# Sequence Determinants of a Predicted Minibinder Interface on a PD(D/E)XK Endonuclease Domain

The target is a PD(D/E)XK endonuclease domain-containing protein, of which the chain shown may be a single domain. The binder is a minibinder of 71 residues.

Target sequence: MIYHDRGAASELFAASQFAGRGYQVYFPAMTQSKSDFIAEVDGVLKKVQVKTGCRFNPKYPHLLQIRLGGCGRTRYSKGYFDLLVIVKGTRMWVIPTDVVDITQCSMSFATENVSGRKLKVDLTQYEWRTQWPRL

Starting binder sequence: MRRRRETLRLRVLRREDGRLEWSEEEVTASPAEIPPGAISIGDPDASPREILRALAAHPRFRAQAEAALRS

The site on the target combines a helix (A8, A9, L12, F13, S16, Q17, A19), a neighbouring strand (V25, Y26, F27) and loops that include Q24, P28 and W132. Most of this surface is nonpolar, with polar groups at its edges. In the starting design, binder strand residues I39 and I41 pair backbone to backbone with target F27 and V25, while two binder helices lie against the target helix: I51 and L52 from the first, F61, Q64 and A68 from the second. All structures and outcomes here are computed, not measured in the laboratory. Each mutant is compared with the parent sequence, meaning the best design so far.

## 1. E33I and Q64A

The first mutant carries the substitutions E33I, in a binder loop, and Q64A, in the second helix. It comes out ahead of the parent sequence in the prediction. Both new side chains keep their predecessors' contacts: I33 with target L45, A64 with target A8 and L12. A likely reason is that both neighbourhoods are nonpolar, so losing a charge and a polar amide costs little. Elsewhere, binder R49 gains contact with target W132 and a hydrogen bond to the backbone of P133. The pair is not separated, but both substitutions pass into the parent sequence.

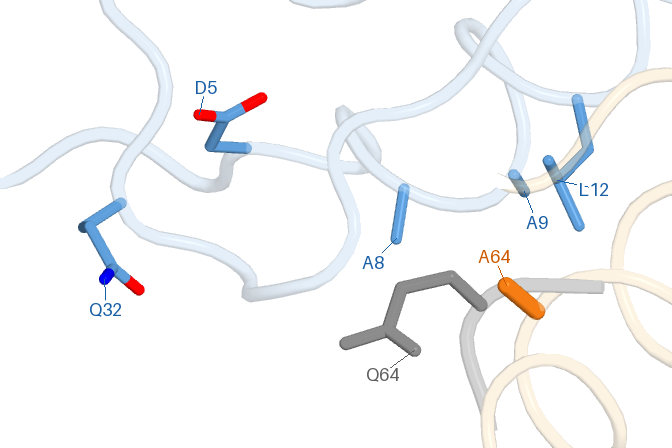
Close-up of Q64A, with the old side chain gray, the new one orange and target residues D5, A8, A9, L12 and Q32 blue. Dashes in these pictures mark polar contacts in a single prediction; the text goes by what most predictions agree on, which may be fewer bonds.

## 2. R14E and F61M

This mutant combines R14E, on the binder's first strand, with F61M, in the second helix. Predicted affinity falls sharply, and the parent sequence stands. R14 only grazes target Q24, whereas F61 lies against target L12 and F27. The mutant's modelled placement is unreliable, so no new contacts can be read from it. Losing an aromatic ring beside F27 may contribute, though the charge reversal at position 14 is not excluded.

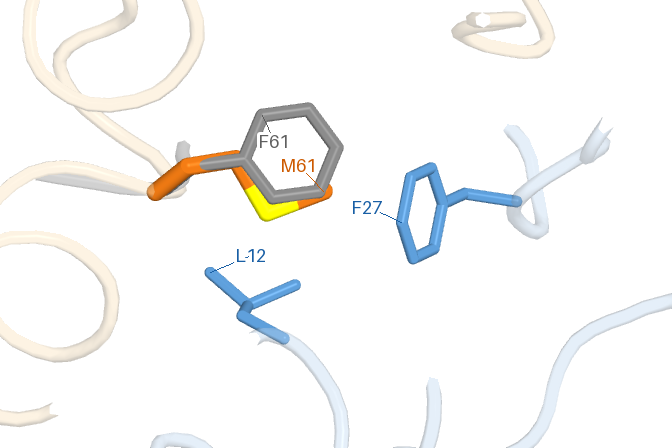
Close-up of F61M, with target residues L12 and F27.

## 3. R14L and I39T

Here R14L is paired with I39T, a substitution in the binder strand that lies along the target's own strand. The mutant scores far below the parent sequence, which is retained. T39 keeps the backbone pairing with target F27 and still touches its side chain, while L14 holds no lasting contact with the target. The surviving contacts therefore do not explain so large a fall. Threonine's smaller, more polar side chain may suit the nonpolar surroundings less well.

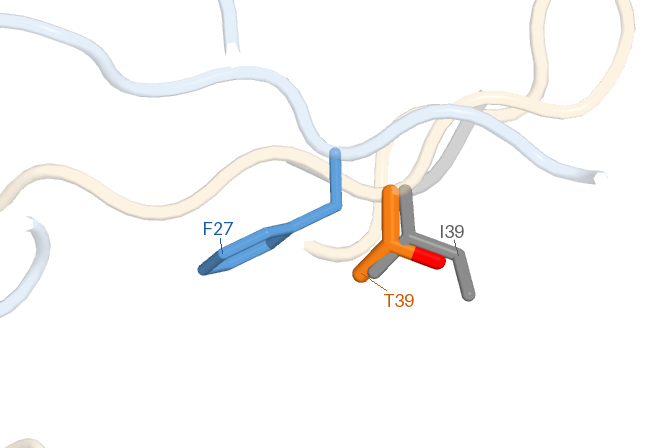
Close-up of I39T in the mutant that also carries R14L, with target residue F27.

## 4. R14A and A68I

The substitutions are R14A and A68I, the latter near the end of the second helix. Together they are predicted to be strongly damaging, and neither is kept. In the parent sequence, A68 sits against target A9, with R14 at the margin near Q24. The mutant has no dependable modelled pose. Isoleucine may be too bulky for the space beside A9, but the pairing with R14A leaves this unproven.

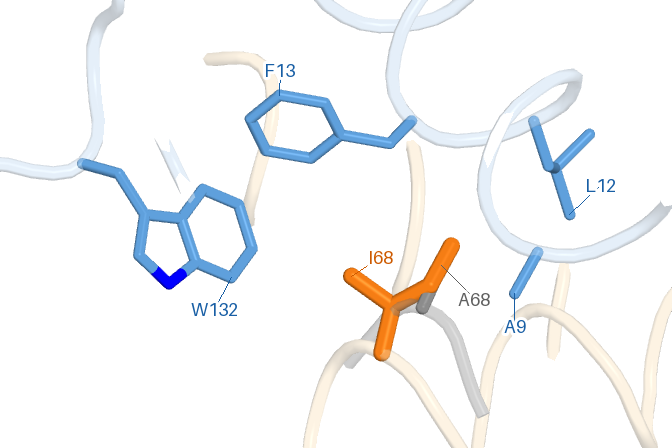
Close-up of A68I, with target residues A9, L12, F13 and W132.

## 5. R14Y and A67Y

This mutant joins R14Y to A67Y, one helix position before A68. It is expected to hurt binding, and the parent sequence is unchanged. Y14 finds no stable partner on the target. Y67 does better on paper than the alanine it replaces, which only brushes target A9: it packs against A9 and R6 and forms a hydrogen bond to R6. The contacts listed do not account for the loss; perhaps the new polar contact fails to repay the cost of burying a large side chain.

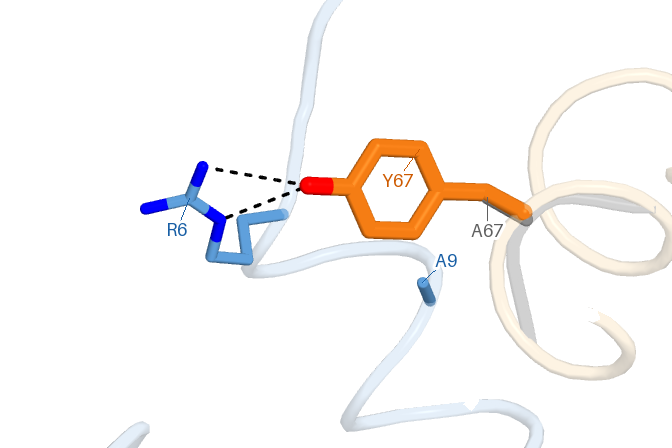
Close-up of A67Y, with target residues R6 and A9.

## 6. I51K and L55Q

Both substitutions, I51K and L55Q, fall in the first binder helix. The mutant comes out far behind in the prediction and is not carried forward. I51 rests on target S16 and A19, and L55 lightly touches L12. The model gives no trustworthy position for either replacement. A plausible reason is that lysine brings a positive charge, and glutamine a polar amide, to a largely nonpolar helix contact.

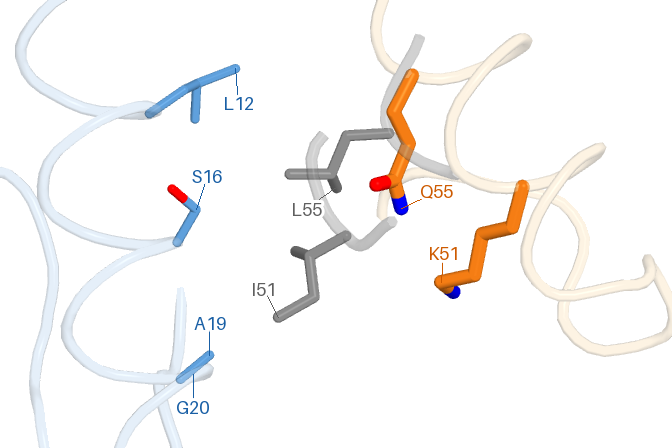
Close-up of I51K and L55Q, laid onto the earlier design's pose, with target residues L12, S16, A19 and G20.

## 7. R49L and L55F

R49L and L55F alter the same binder helix. Predicted affinity falls, so the parent sequence remains. L49 still packs against target W132 but cannot form the side-chain hydrogen bond that R49 makes to the backbone of P133. F55 gains firm contact with target L12 and F27, yet binder S40 loses its hydrogen bond to Q24 and I41 its contact with A19. The missing polar group at position 49 probably contributes, although the two substitutions are not separated.

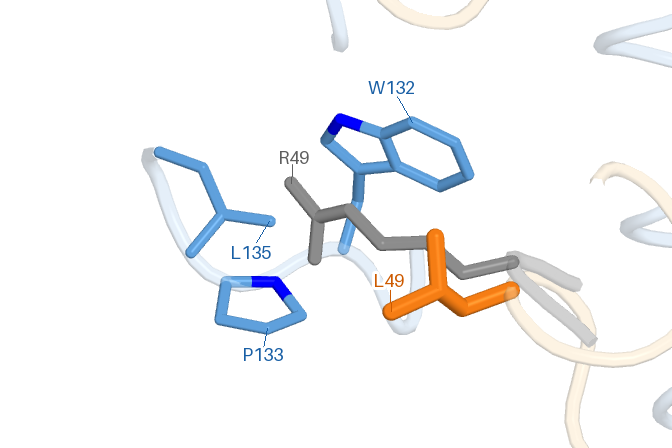
Close-up of R49L, with target residues W132, P133 and L135.

## 8. A38K and L69W

A38K lies in the loop before the binder's pairing strand, and L69W in the second helix. This mutant scores far below the parent sequence, which stands. A38 makes only slight contact with target F27, P28 and A29, and L69 with target W132. Neither replacement has a reliable modelled position. Both are much larger than what they replace, so crowding is a reasonable suspicion, as is lysine's charge beside nonpolar residues.

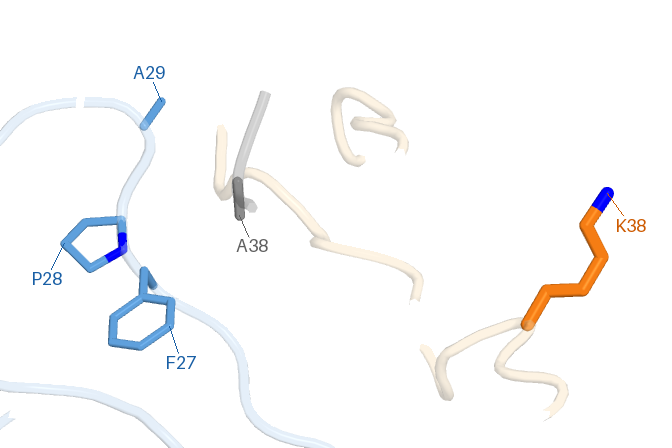
Close-up of A38K, laid onto the earlier design's pose, with target residues F27, P28 and A29.

## 9. R49S and I51Y

With R49S and I51Y, the first binder helix changes at two contact positions. The mutant is predicted to be damaging, and neither substitution is kept. S49 loses both the packing on target W132 and the hydrogen bond to the backbone of P133. Y51 keeps A19 but gives up S16, and binder P48 also loses W132. Serine is probably too short to replace arginine's reach, though tyrosine may share the blame.

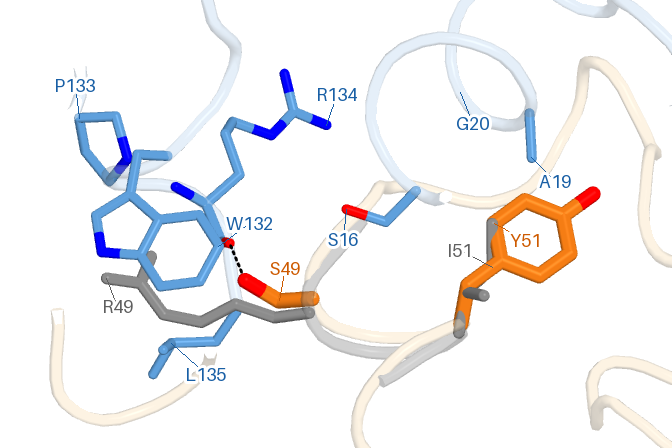
Close-up of R49S and I51Y, with target residues S16, A19, G20, W132, P133, R134 and L135.

## 10. I39T and L55F

I39T returns, now beside L55F. Again the mutant comes out behind, and the parent sequence holds. T39 keeps its backbone pairing with target F27 and its packing there, and F55 strengthens the contact with L12. Binder I41, however, no longer packs on F27. The larger ring at position 55 may disturb the strand nearby, but the contacts do not settle which substitution is responsible.

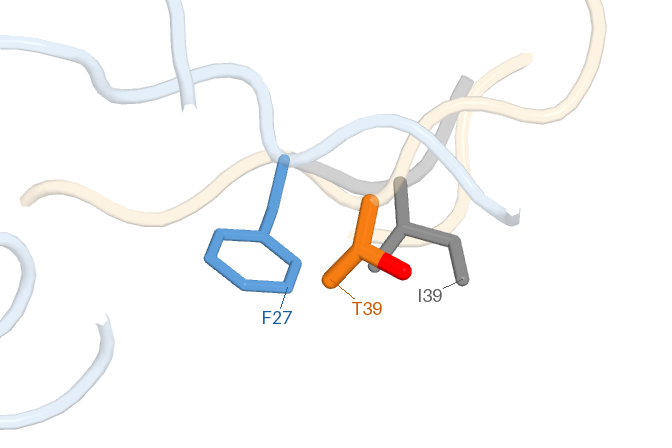
Close-up of I39T in the mutant that also carries L55F, with target residue F27.

## 11. G42D and D43W

G42D and D43W are neighbours at the end of the binder's pairing strand. Together they are expected to hurt, and the parent sequence is retained. D42 packs on target Q24, where G42 made only light contact, while W43 merely grazes A19, as D43 did. The losses lie nearby: binder I41 gives up A19 and V25, and P48 gives up Q131. Bulk at position 43 may unsettle this stretch without earning a contact of its own.

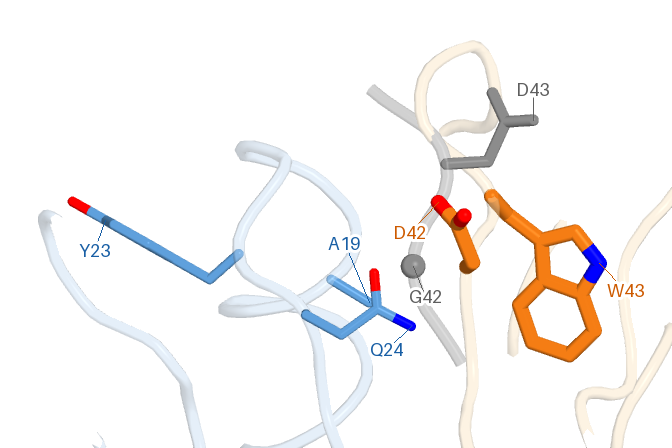
Close-up of G42D and D43W, with target residues A19, Y23 and Q24.

## 12. P35M and P48G

This mutant replaces two prolines: P35M in a loop and P48G at the start of the first helix. Its predicted affinity falls far below that of the parent sequence, and neither change is carried forward. M35 loses the contact with target P28. G48 is left with faint touches where P48 packs on target S16, Q17, Q131 and W132. Glycine has no side chain with which to fill that space, a likely part of the loss.

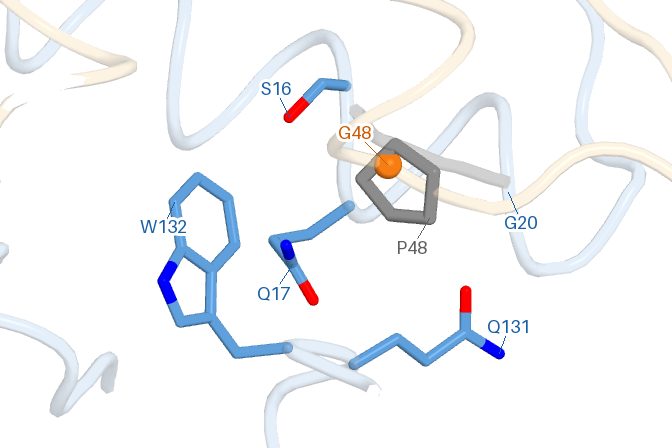
Close-up of P48G, with target residues S16, Q17, G20, Q131 and W132.

## 13. I33E and S71Q

I33E restores the original loop residue, and S71Q changes the binder's last residue. The pair is predicted to be tolerated, scoring level with the parent sequence, which is left as it was. E33 packs on target L45 just as I33 does. S71 offers a backbone hydrogen bond to W132, which Q71 exchanges for packing on the same residue. Position 33 probably accepts either side chain because its contact is small and peripheral.

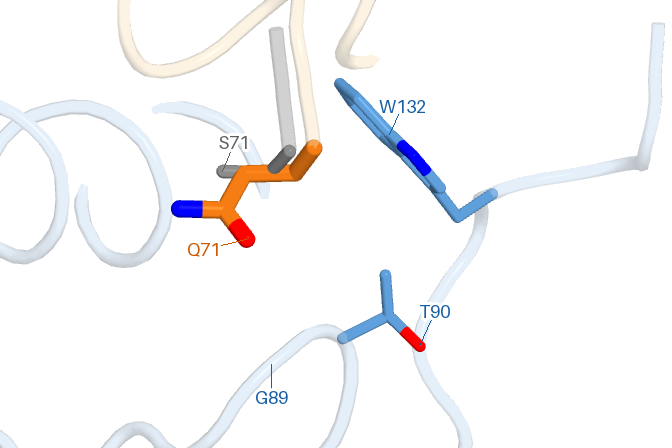
Close-up of S71Q, with target residues G89, T90 and W132.

## 14. S40L and P48L

S40L lies in the pairing strand and P48L at the start of the first helix. The mutant is predicted to be severely damaging, and the parent sequence remains. S40 hydrogen-bonds to target Q24 and to the backbone of V25 while packing on Y26; P48 packs on S16, Q17, Q131 and W132. No credible pose shows what replaces these contacts. Leucine is larger than either original residue, so poor fit at one or both positions is likely.

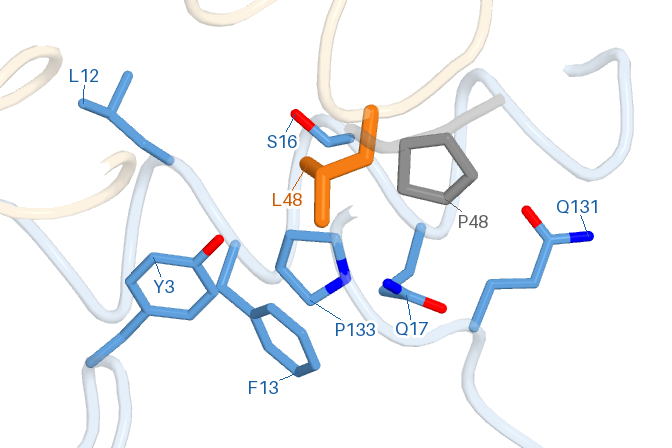
Close-up of P48L, with target residues Y3, L12, F13, S16, Q17, Q131 and P133.

## 15. A68V and S71Q

A68V now appears with S71Q. This mutant is predicted to be advantageous, and both substitutions enter the parent sequence. V68 keeps target A9 and adds F13 and W132, whereas Q71 only skims G89 and W132. Some contacts made by binder L10 and I41 disappear, so the gain is not uniform. Valine's modest extra nonpolar bulk probably helps between these residues, though it is not tested without S71Q.

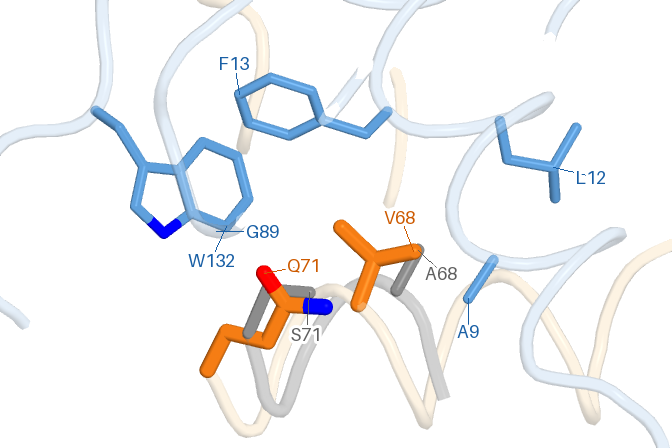
Close-up of A68V and S71Q, with target residues A9, L12, F13, G89 and W132.

## 16. I34V and G42L

I34V trims a loop residue, while G42L adds a side chain to the pairing strand. The mutant comes out behind in the prediction, and neither substitution is kept. V34 holds target Y26 but loses I38. L42 packs on Q24, which G42 barely reached, yet binder I51 loses S16 and D43 its backbone pairing with A19. The shorter valine may fill the surface near I38 less well, but the effect of L42 cannot be judged separately here.

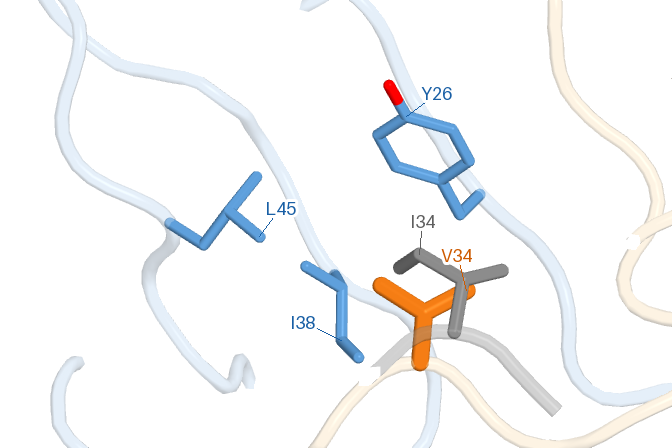
Close-up of I34V, with target residues Y26, I38 and L45.

## 17. S40A and G42L

G42L is tried again, this time with S40A two residues earlier in the strand. Predicted affinity rises strongly, and both substitutions join the parent sequence. A40 packs on target Y26 as S40 did, and L42 packs on both Q24 and Y26. Binder L10, I39 and I41 also gain contacts with Y26, F27 and A19 respectively. More nonpolar surface around Y26 is a plausible cause, but the pair's gain cannot be divided between its members.

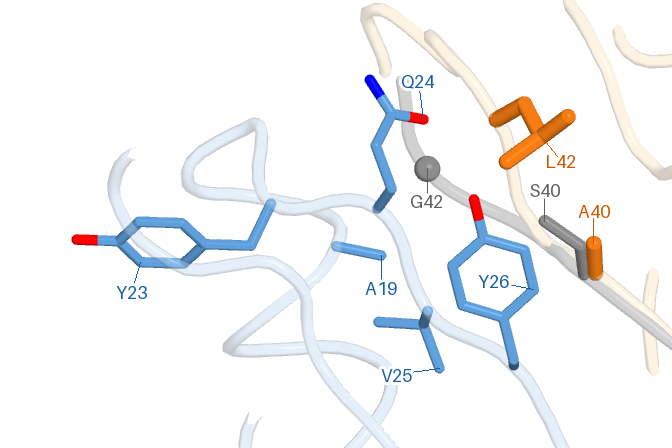
Close-up of S40A and G42L, with target residues A19, Y23, Q24, V25 and Y26.

## 18. A40E and I51V

A40E puts an acid in the pairing strand, and I51V shortens a side chain in the first helix. The mutant scores far below the parent sequence, which is kept. E40 still packs on target Y26, but binder L10 and L42 lose their contacts there, and L42 also loses Q24. V51 only grazes A19. A charged group probably sits poorly in this nonpolar patch, with the smaller valine possibly adding to the loss.

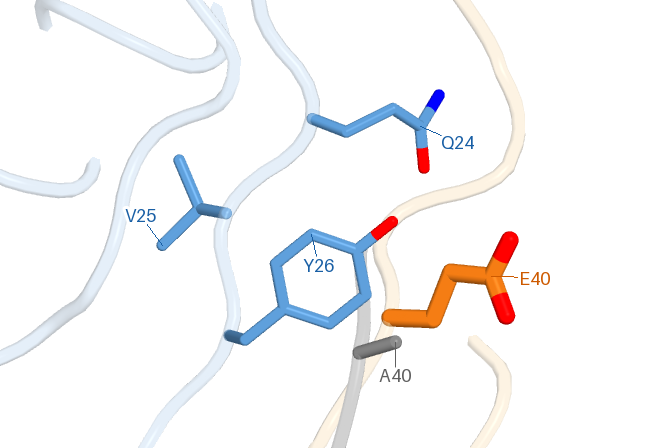
Close-up of A40E, with target residues Q24, V25 and Y26.

## 19. L42F and L69Y

The last mutant carries L42F in the strand and L69Y in the second helix. It is predicted to be highly damaging, and neither substitution is adopted. L42 packs on target Q24 and Y26, while L69 only brushes W132. With no reliable pose, the mutant's own contacts cannot be compared. Either aromatic ring may be too large for its place, but the pair does not show which matters more.

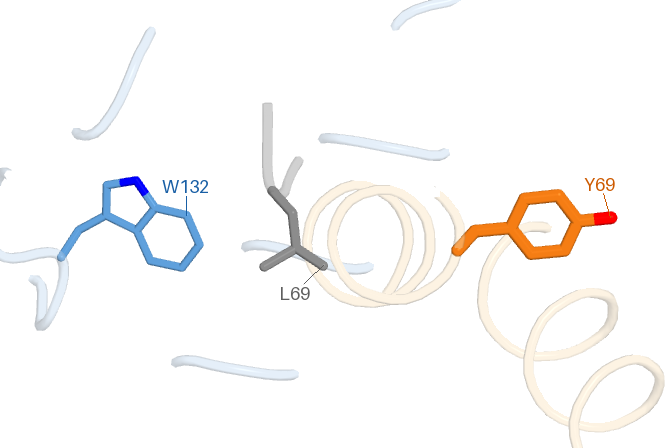
Close-up of L69Y, laid onto the earlier design's pose, with target residue W132.

## 20. The final design and what the target wants

The best design overall is the mutant from section 17. It differs from the start by E33I, S40A, G42L, Q64A, A68V and S71Q, and its predicted affinity is far above that of the starting sequence.

Final binder sequence: MRRRRETLRLRVLRREDGRLEWSEEEVTASPAIIPPGAIAILDPDASPREILRALAAHPRFRAAAEAVLRQ

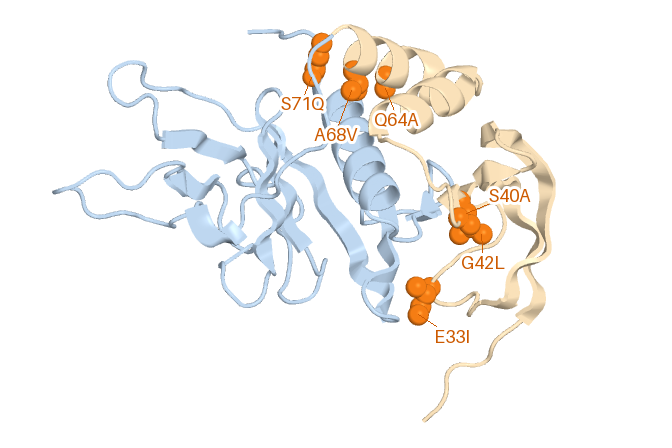
The whole final complex, with the target pale blue, the binder pale orange and the side chains that differ from the start shown as orange spheres.

The predictions favor a binder that pairs a strand with the target strand around V25 and F27 and covers the target helix with mostly nonpolar side chains. In the pairing strand, I39 and I41 form the backbone contacts. I39 is best left as isoleucine, since both mutants with threonine there fall behind, though each carries a second change. Near target Y26, small A40 and medium-sized L42 work well together. Leucine or glutamate at position 40 appears in heavily penalised mutants, and so does phenylalanine at position 42. Leucine at 42 is no guarantee by itself, because it also occurs in a losing pair.

On the first helix, P48 suits the surface formed by S16, Q17, Q131 and W132; neither glycine nor leucine replaces it successfully in the pairs tried. R49 is the useful polar exception, combining packing on W132 with a hydrogen bond to the backbone of P133. I51 should probably stay a medium-sized nonpolar residue, as lysine, tyrosine and valine all accompany losses. At L55, neither glutamine nor phenylalanine brings a gain.

On the second helix, F61 covers L12 and F27, A64 fits beside A8 and L12, and V68 reaches A9, F13 and W132. Size seems to matter at position 68, where valine appears in a winning pair and isoleucine in a losing one. Position 33 is more forgiving, accepting glutamate or isoleucine against L45. What to avoid, then, is new charge in the nonpolar centre, oversized side chains in tight places, and the loss of R49. Because every mutant here carries two substitutions, these preferences remain inferences to be tested one position at a time.